# Fitting a helical minibinder to a DUF3305 domain

A surface that mixes hydrocarbon with charge poses an awkward problem: a binder must cover the greasy parts without stranding charged groups away from water. The target here, a DUF3305 domain-containing protein from Alphaproteobacteria, offered such a site. Its strands and a proline-containing loop presented Leu32, Pro33, Pro36 and Leu44, while Glu30, Glu46, Arg52 and the helical Asp124 supplied charge. Everything said here about structures and binding comes from computational prediction, not measurement.

Target sequence: MATDRMSVAVIVERRPAGSRWASHVWRAVEVLPGAPATPAWTVLAEGGGATRFFAGVAELVVHSGETEPLAHNLGAAMPSVWVVLRRAATPPGWRLLLATVDAGEAHAHADTGDDLVEMVAMPDAVRAWLEPFVARHHVERQRHKRRRDRADPEALAVGRRGGGEDG

Starting binder sequence: SEADRLLAEIRRVKAGSPPGDQPKILPVLRLLESTMEAYAAIGMEASTRDVNIVRDLFETLVAQLERERRAAA

Computed backbone of the complex, before any changes:
């Protein structure tokens, strides 16, 4: 099984809630390529009551054994990256737990009371990294399945349709 | 390219930063610089969308620094 990784900088935004019951609303804004040495939770910008933070660096991790969720994401109307923040006792009240291109992994965190699951559009850099991985390993899995099927004596008898591949 | 020009602007501001501003701005400038350099490491041209995201953050930072300098004078 092959594994690949891509480091991304996660940017989140804190806005006033517009309610006396809640101070702020948090959302993921962007995921950018890179692993800057910048301290997590550095303020990047302020304006209109909103504050944008560098939440930290996450690694997108993909495995050749689990390409179907990745292919599903890439084929969606809006390919996405999910960001999970976990409630923390230290300021600003959150820590970056993970980022992922696998929707199932992200949604497993939606069932906890301590996690905020956010979605951003997949950046072009992430797509450029992910597409070749899926193309290589999703196709390779299909190729291995066909090779095993062709070793079946009945598949050999049907091989006239599939042509005379020596192999 | 637009990506190359933006990276050069980021590096110029970083290099010219007064010592008093450096603790606030260097971490942000390093992040922006790192992002633009990551495209080169992948062997791809940064898209217009991605360049604009970084440029917007960069221009916001510069505008904020100019406001703070005026307020301190």
């Amino acid at each position: 099984m092959a594994t690949d990784r891509m480091s991304v900088a996660v940017i989140v935004e804190r806005r006033p809630a517009g309610s006396r019951w809640a101070s702020h609303v948090w959302r993921a804004v962007e995921v950018l390529p890179g692993a800057p040495a910048t301290p997590a939770w550095t303020v990047l910008a302020e304006g209109g009551g909103a504050t944008r933070f560098f939440a930290g660096v996450a690694e997108l991790v993909v495995h050749s054994g689990e390409t179907e969720p990745l292919a599903h994401n890439l084929g969606a109307a809006m390919p996405s990256v999910w960001v999970v923040l976990r409630r923390a006792a230290t300021p600003p009240g959150w820590r970056l737990l993970l980022a992922t291109v696998d929707a199932g992994e992200a949604h497993a965190h939606a069932d906890t009371g301590d996690d905020l699951v956010e979605m951003v559009a997949m950046p072009d850099a992430v797509r450029a990294w992910l597409e070749p991985f899926v193309a290589r390993h999703h196709v390779e899995r299909q190729r291995h399945k066909r090779r095993r099927d062709r070793a079946d004596p009945e598949a050999l008898a049907v091989g006239r349709r599939g042509g005379g591949e020596d192999g | 390219s637009e990506a190359d020009r933006l990276l050069a602007e980021i590096r110029r501001v970083k290099a010219g930063s007064p010592p008093g501003d450096q603790p606030k701005i260097l971490p942000v400038l390093r992040l922006l610089e790192s992002t633009m350099e990551a495209y080169a490491a992948i062997g791809m041209e940064a898209s217009t969308r991605d360049v604009n995201i970084v440029r917007d953050l960069f221009e916001t930072l510069v505008a904020q620094l100019e406001r703070e300098r005026r307020a301190a004078a």

The 73-residue binder met the site with its second and third helices and the loop between them. Each round altered the best design so far. Residues below belong to the binder unless assigned to the target.

## Round 1: Arg30Leu

Arg30, in the second helix, only grazed the target's Pro36 and Thr38. The binder bearing Arg30Leu was predicted to engage the target more tightly than the starting design, and the change was kept. Leucine made no closer contact, but neighbouring Leu31 gained a backbone hydrogen bond to target Thr38 and packing against target Leu44. The benefit may therefore have come indirectly, from how the helix settled.

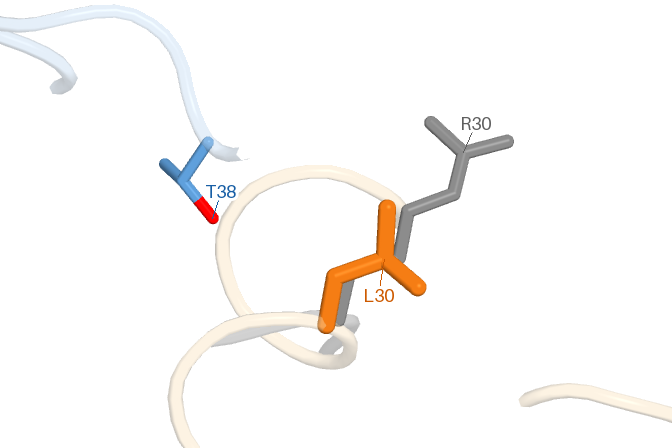
Arg30Leu is shown near target Thr38, with the old side chain gray, the new one orange and target residues blue. Only one of the repeated predictions is pictured each time, with dashes for its possible hydrogen bonds; the text follows the consensus of the predictions, so the two can differ.

## Round 2: Leu30Ala

The new Leu30 lay at the fringe of target Pro36 and Thr38. It seemed from the prediction that Leu30Ala left affinity lower, so leucine stayed. Alanine brushed the same residues, and the contacts did not explain the difference.

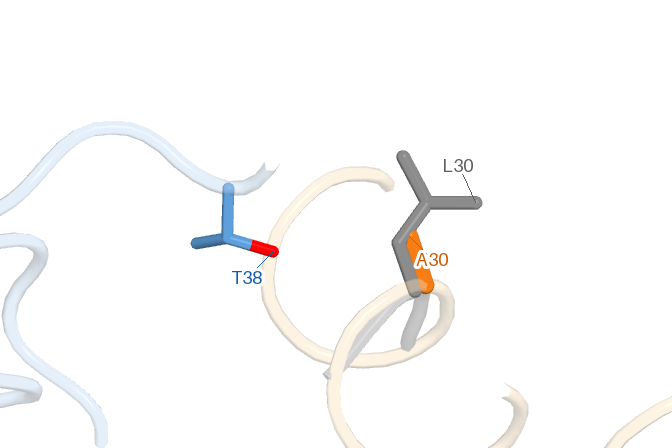
Leu30Ala is shown near target Thr38.

## Round 3: Ala38Gly/Ile42Val

In the second helix, Ala38 rested against target Pro33, and Ile42 lightly touched target Ala125. Under Ala38Gly/Ile42Val, modelled binding was far worse, and the pair was dropped. Gly38 nearly lost contact with the proline, although Val42 packed against target Met6 and Ala125. Glycine removes a methyl group and tends to loosen helices, a plausible cost, but neither change was tested alone.

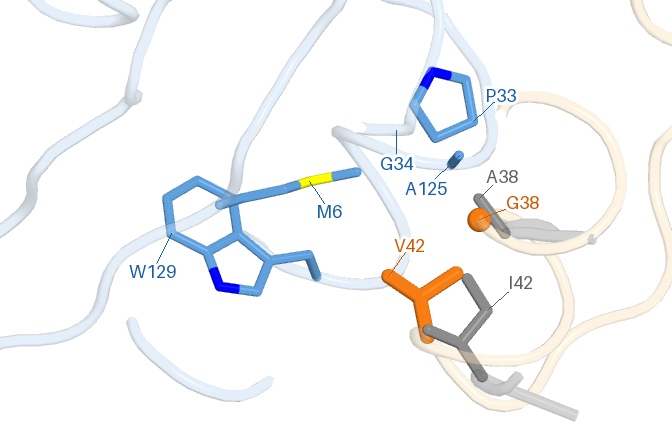
Ala38Gly/Ile42Val is shown with target Met6, Pro33, Gly34, Ala125 and Trp129.

## Round 4: Leu31Ser/Ile53Leu

Leu31 lay against the target's Pro36, Leu44 and Phe54, its backbone bonded to target Thr38. Ile53, in the third helix, covered target Glu30 and Leu32. Had the binder taken on Leu31Ser/Ile53Leu, the predicted result would have been a large loss of binding.

Ser31 retained only target Pro36, and Leu53 merely skimmed target Glu30. The binder shifted, making new contacts elsewhere but losing packing by Ser34 and Thr35. A small polar serine probably suited this greasy patch poorly, though the reshaped side chain at 53 could also have contributed.

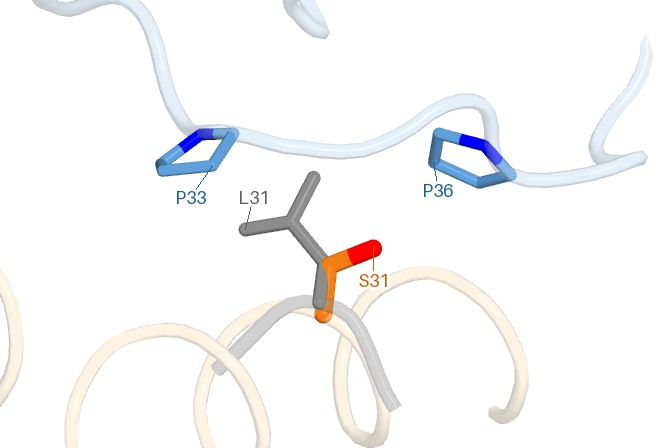
Leu31Ser is shown with target Pro33 and Pro36, the old binder laid onto the new pose.

## Round 5: Ala41Gly

Ala41, in the second helix, had no lasting contact with the target. The binder bearing Ala41Gly was predicted to engage the target about as tightly as the best design so far, and alanine was retained. Glycine made no contact either, so there was apparently little to lose.

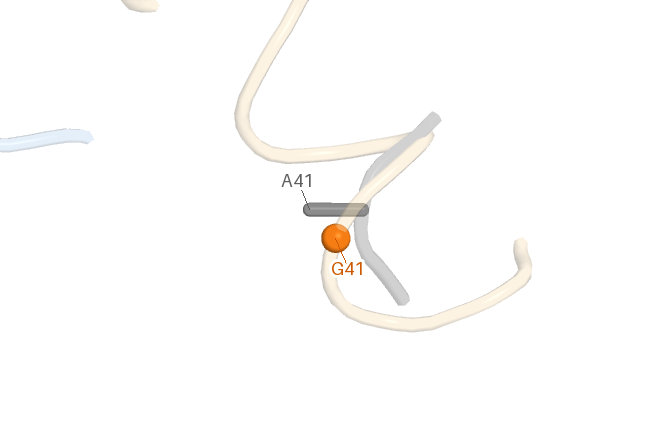
Ala41Gly is shown, with no target residue close enough to draw.

## Round 6: Ile42Asn/Leu57Ile

Ile42 grazed target Ala125, while Leu57, in the third helix, grazed target Ile11, Leu44 and Ala45. Ile42Asn/Leu57Ile appeared to leave computed affinity much lower and was discarded. Asn42 lost contact, Ile57 brushed target Ile11 and Leu32, and Met44 came away from target Asp124 and Ala128. Ile42 may have supported the adjoining loop, but the two changes could not be separated.

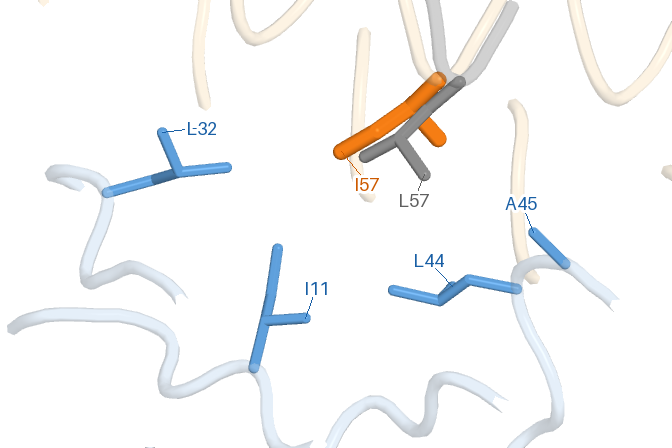
Leu57Ile is shown with target Ile11, Leu32, Leu44 and Ala45.

## Round 7: Asp50Glu

Asp50, in the third helix, sat near the like charge of target Asp124. Under Asp50Glu, predicted binding was essentially unaffected, and aspartate stayed. The longer glutamate packed against target Asp124 and hydrogen bonded to its backbone, but the acids remained close, so repulsion may have offset any gain.

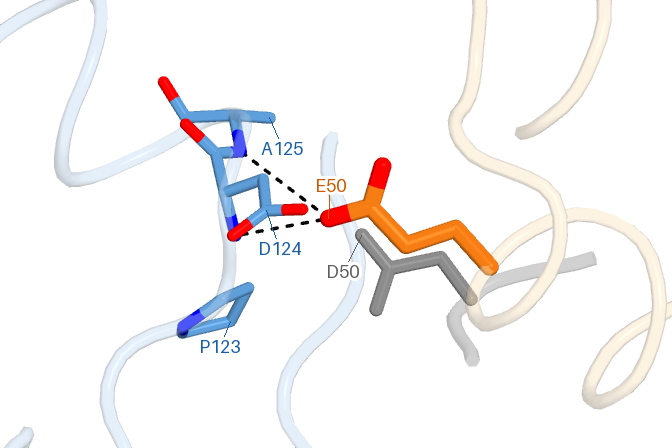
Asp50Glu is shown with target Pro123, Asp124 and Ala125.

## Round 8: Tyr39Met

Tyr39, in the second helix, packed against target Pro33 and Ala125. Adopting Tyr39Met would have brought no appreciable change in modelled binding, and tyrosine remained. Methionine kept only the proline contact. Meanwhile, Thr35 and Asp50 gained hydrogen bonds to the backbone of target Pro33 and Asp124, respectively. The aromatic ring seemed dispensable.

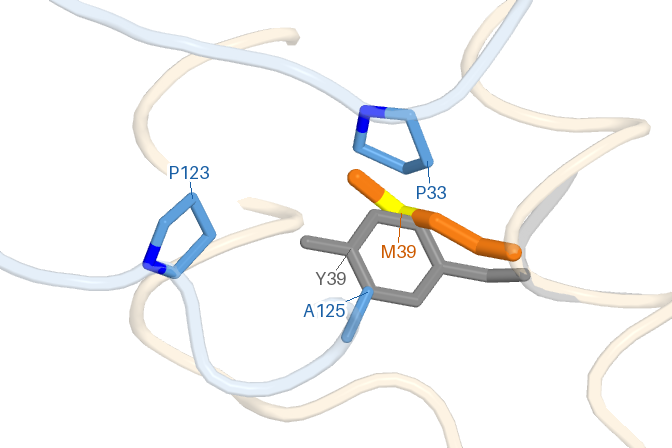
Tyr39Met is shown with target Pro33, Pro123 and Ala125.

## Round 9: Met44Ser/Ile53Leu

Met44 reached from the loop onto the target's helical Asp124, Ala125 and Ala128, while Ile53 covered target Glu30 and Leu32. The binder bearing Met44Ser/Ile53Leu was predicted to engage the target less tightly than the best design so far, and was set aside. Ser44 had no stable contact, and Leu53 kept only target Glu30. A new backbone hydrogen bond from Ser47 to target Asp124 apparently failed to compensate. Either loss of nonpolar cover could have been responsible.

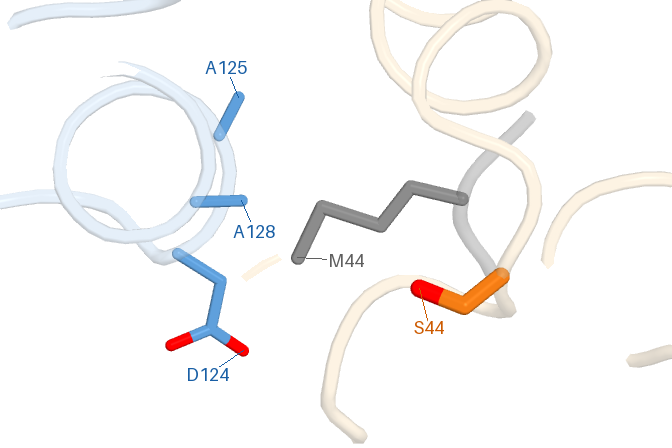
Met44Ser is shown with target Asp124, Ala125 and Ala128.

## Round 10: Arg49Met

Arg49, in the third helix, had formed a salt bridge with target Glu30 in the starting design, but now only skirted that residue and target Ala121. By prediction, Arg49Met left affinity lower, so arginine stayed. Methionine held no contact, although Asp50 gained a hydrogen bond to the backbone of target Asp124. Even loosely placed, a polar group probably suited the target's carboxylate better than a greasy one.

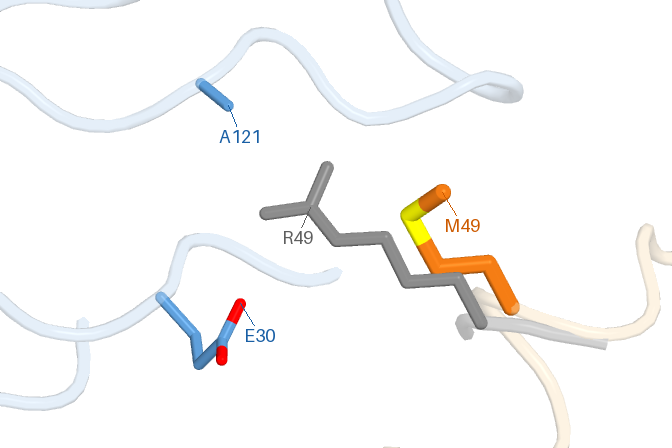
Arg49Met is shown with target Glu30 and Ala121.

## Round 11: Met44Tyr/Asp50Arg

Met44 lay across target Asp124, Ala125 and Ala128, with Asp50 near the same acid. Under Met44Tyr/Asp50Arg, computed binding was far worse, and neither change was kept. Tyr44 lost target Ala125. Arg50 formed a salt bridge with target Glu30, hydrogen bonded to the backbone of target Met122 and packed on target Pro123. These attractive-looking contacts did not explain the decline, which could not be assigned to either change.

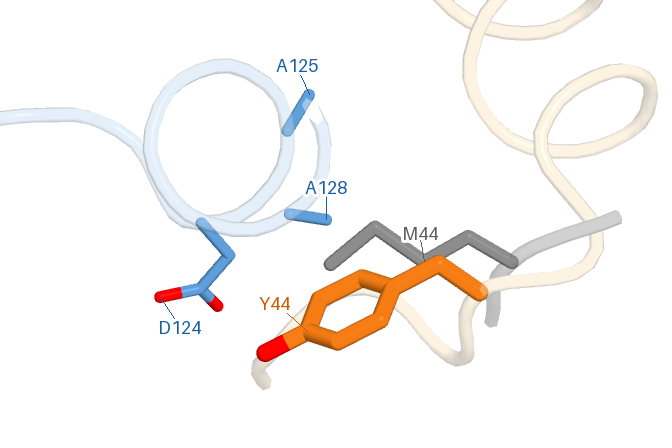
Met44Tyr is shown with target Asp124, Ala125 and Ala128.

## Round 12: Pro23Lys/Leu29Glu

Pro23 and Leu29, both in the second helix, had no persistent target contact. Taking on Pro23Lys/Leu29Glu gave a large predicted improvement in binding, and this became the best design so far.

Neither new side chain held a target contact, yet their neighbours rearranged. Pro27 and Leu31 gave up their backbone hydrogen bonds to target Thr38. Pro27 instead packed on target Thr38 and Thr42, while Leu31 exchanged target Pro36 for target Leu32. One or both changes presumably altered how the helix was seated.

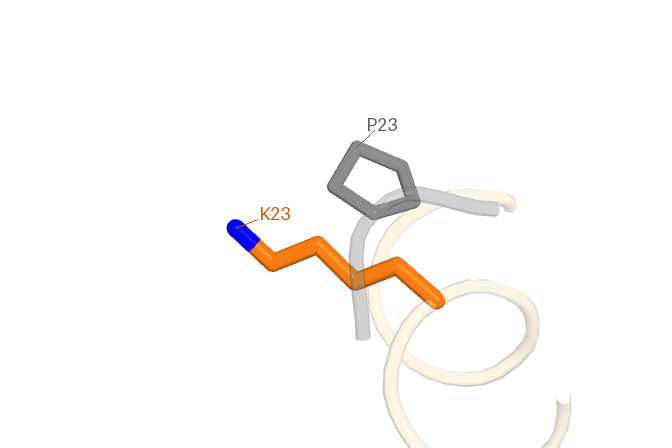
Pro23Lys is shown, with no target residue close enough to draw.

## Round 13: Arg49Tyr

In this design, Arg49 again formed a salt bridge with target Glu30. The binder bearing Arg49Tyr was expected to engage the target about as tightly as the best design so far, and arginine was retained. Tyrosine packed against the glutamate and hydrogen bonded to it, while Val28 lost target Leu44. Taken with the methionine result, this suggested that a hydrogen bond donor could serve without a positive charge.

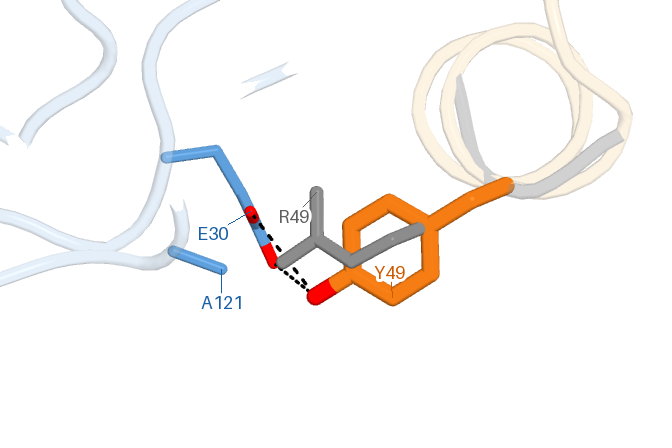
Arg49Tyr is shown with target Glu30 and Ala121.

## Round 14: Glu29Leu

Glu29 had no regular contact with the target, and this change restored leucine while leaving Lys23 in place. Glu29Leu appeared to leave predicted affinity much lower, so glutamate stayed. Leucine made no contact either, but Pro27 and Leu31 reverted to their earlier arrangement. This isolated Glu29 as important to the gain in round 12, probably through the seating of the helix. Whether Lys23 also helped remained unknown.

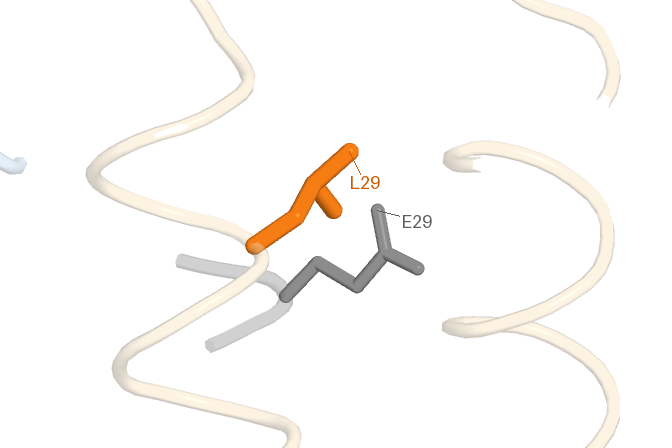
Glu29Leu is shown, with no target residue close enough to draw.

## Round 15: Ser34Phe

Ser34, in the second helix, rested on the target's loop at Gly34 and Pro36. Under Ser34Phe, modelled binding was about the same, and serine remained. Phenylalanine packed on target Ala35 and Pro36, suggesting that this spot had room for bulk but did not reward it.

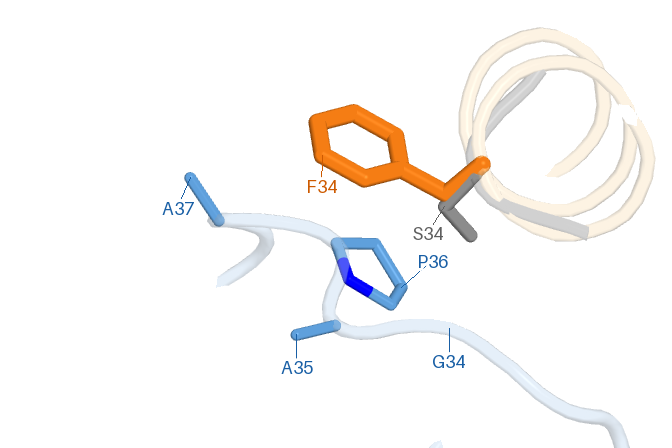
Ser34Phe is shown with target Gly34, Ala35, Pro36 and Ala37.

## Round 16: Thr60Ile

Thr60, in the third helix, packed on target Ala45 and hydrogen bonded to target Arg52. Had the binder adopted Thr60Ile, predicted binding would scarcely have changed, so threonine stayed. Isoleucine packed on target Ala45 and Glu46, but the hydrogen bond disappeared, as did the salt bridge from Asp56 to target Arg52. Extra packing may have balanced the polar losses.

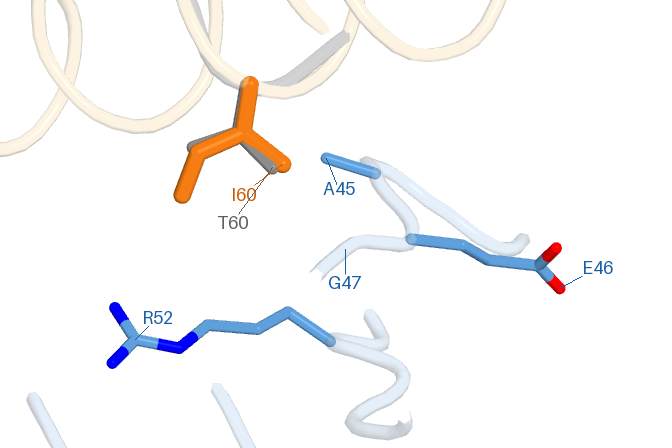
Thr60Ile is shown with target Ala45, Glu46, Gly47 and Arg52.

## Round 17: Tyr39Asp

Tyr39 now packed on target Pro33, Asp124 and Ala125, and hydrogen bonded to the backbone of the last. Tyr39Asp seemed to leave computed affinity about where it was, and was not carried forward. Aspartate only brushed target Pro33 and Ala125, while Met44 regained packing on that alanine. As with methionine at 39, neighbouring contacts may have compensated.

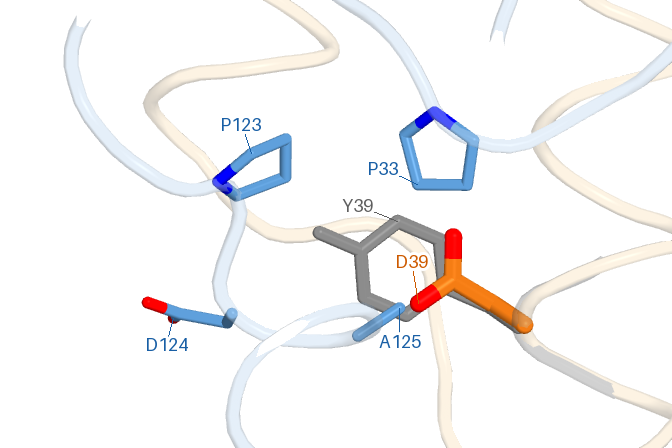
Tyr39Asp is shown with target Pro33, Pro123, Asp124 and Ala125.

## The resulting design

The best design overall came from round 12 and carried Pro23Lys/Leu29Glu/Arg30Leu. It was predicted to bind far better than the starting design, with a confidently modelled interface.

Final binder sequence: SEADRLLAEIRRVKAGSPPGDQKKILPVELLLESTMEAYAAIGMEASTRDVNIVRDLFETLVAQLERERRAAA

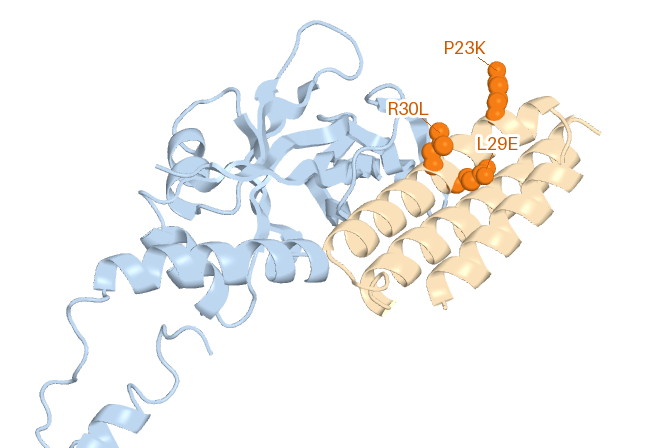
The final complex is shown with the target pale blue, the binder pale orange and side chains differing from the start as orange spheres.

## What this target wants from a binder

The predictions favored nonpolar cover over the target's strands and loop: Pro27 on target Thr38 and Thr42, Val28 and Leu57 on target Leu44, Leu31 and Ile53 on target Leu32, and Ala38 on target Pro33. Ile42 and Met44 extended that cover to the target's helix. Paired changes involving 31, 38, 42, 44, 53 or 57 all lowered predicted binding, so shrinking, reshaping or polarizing these side chains looked risky, although individual responsibility was unresolved.

Near target Glu30, the predictions favored a hydrogen bond donor at 49, arginine or tyrosine, over methionine. Positions 34, 39, 41 and 60 tolerated the replacements tried, as did 50 with glutamate, and added contacts alone did not ensure a gain.

The predicted improvements came from positions with little or no direct contact. They favored leucine over arginine or alanine at 30 and, strongly, glutamate over leucine at 29, the latter tested alongside Lys23.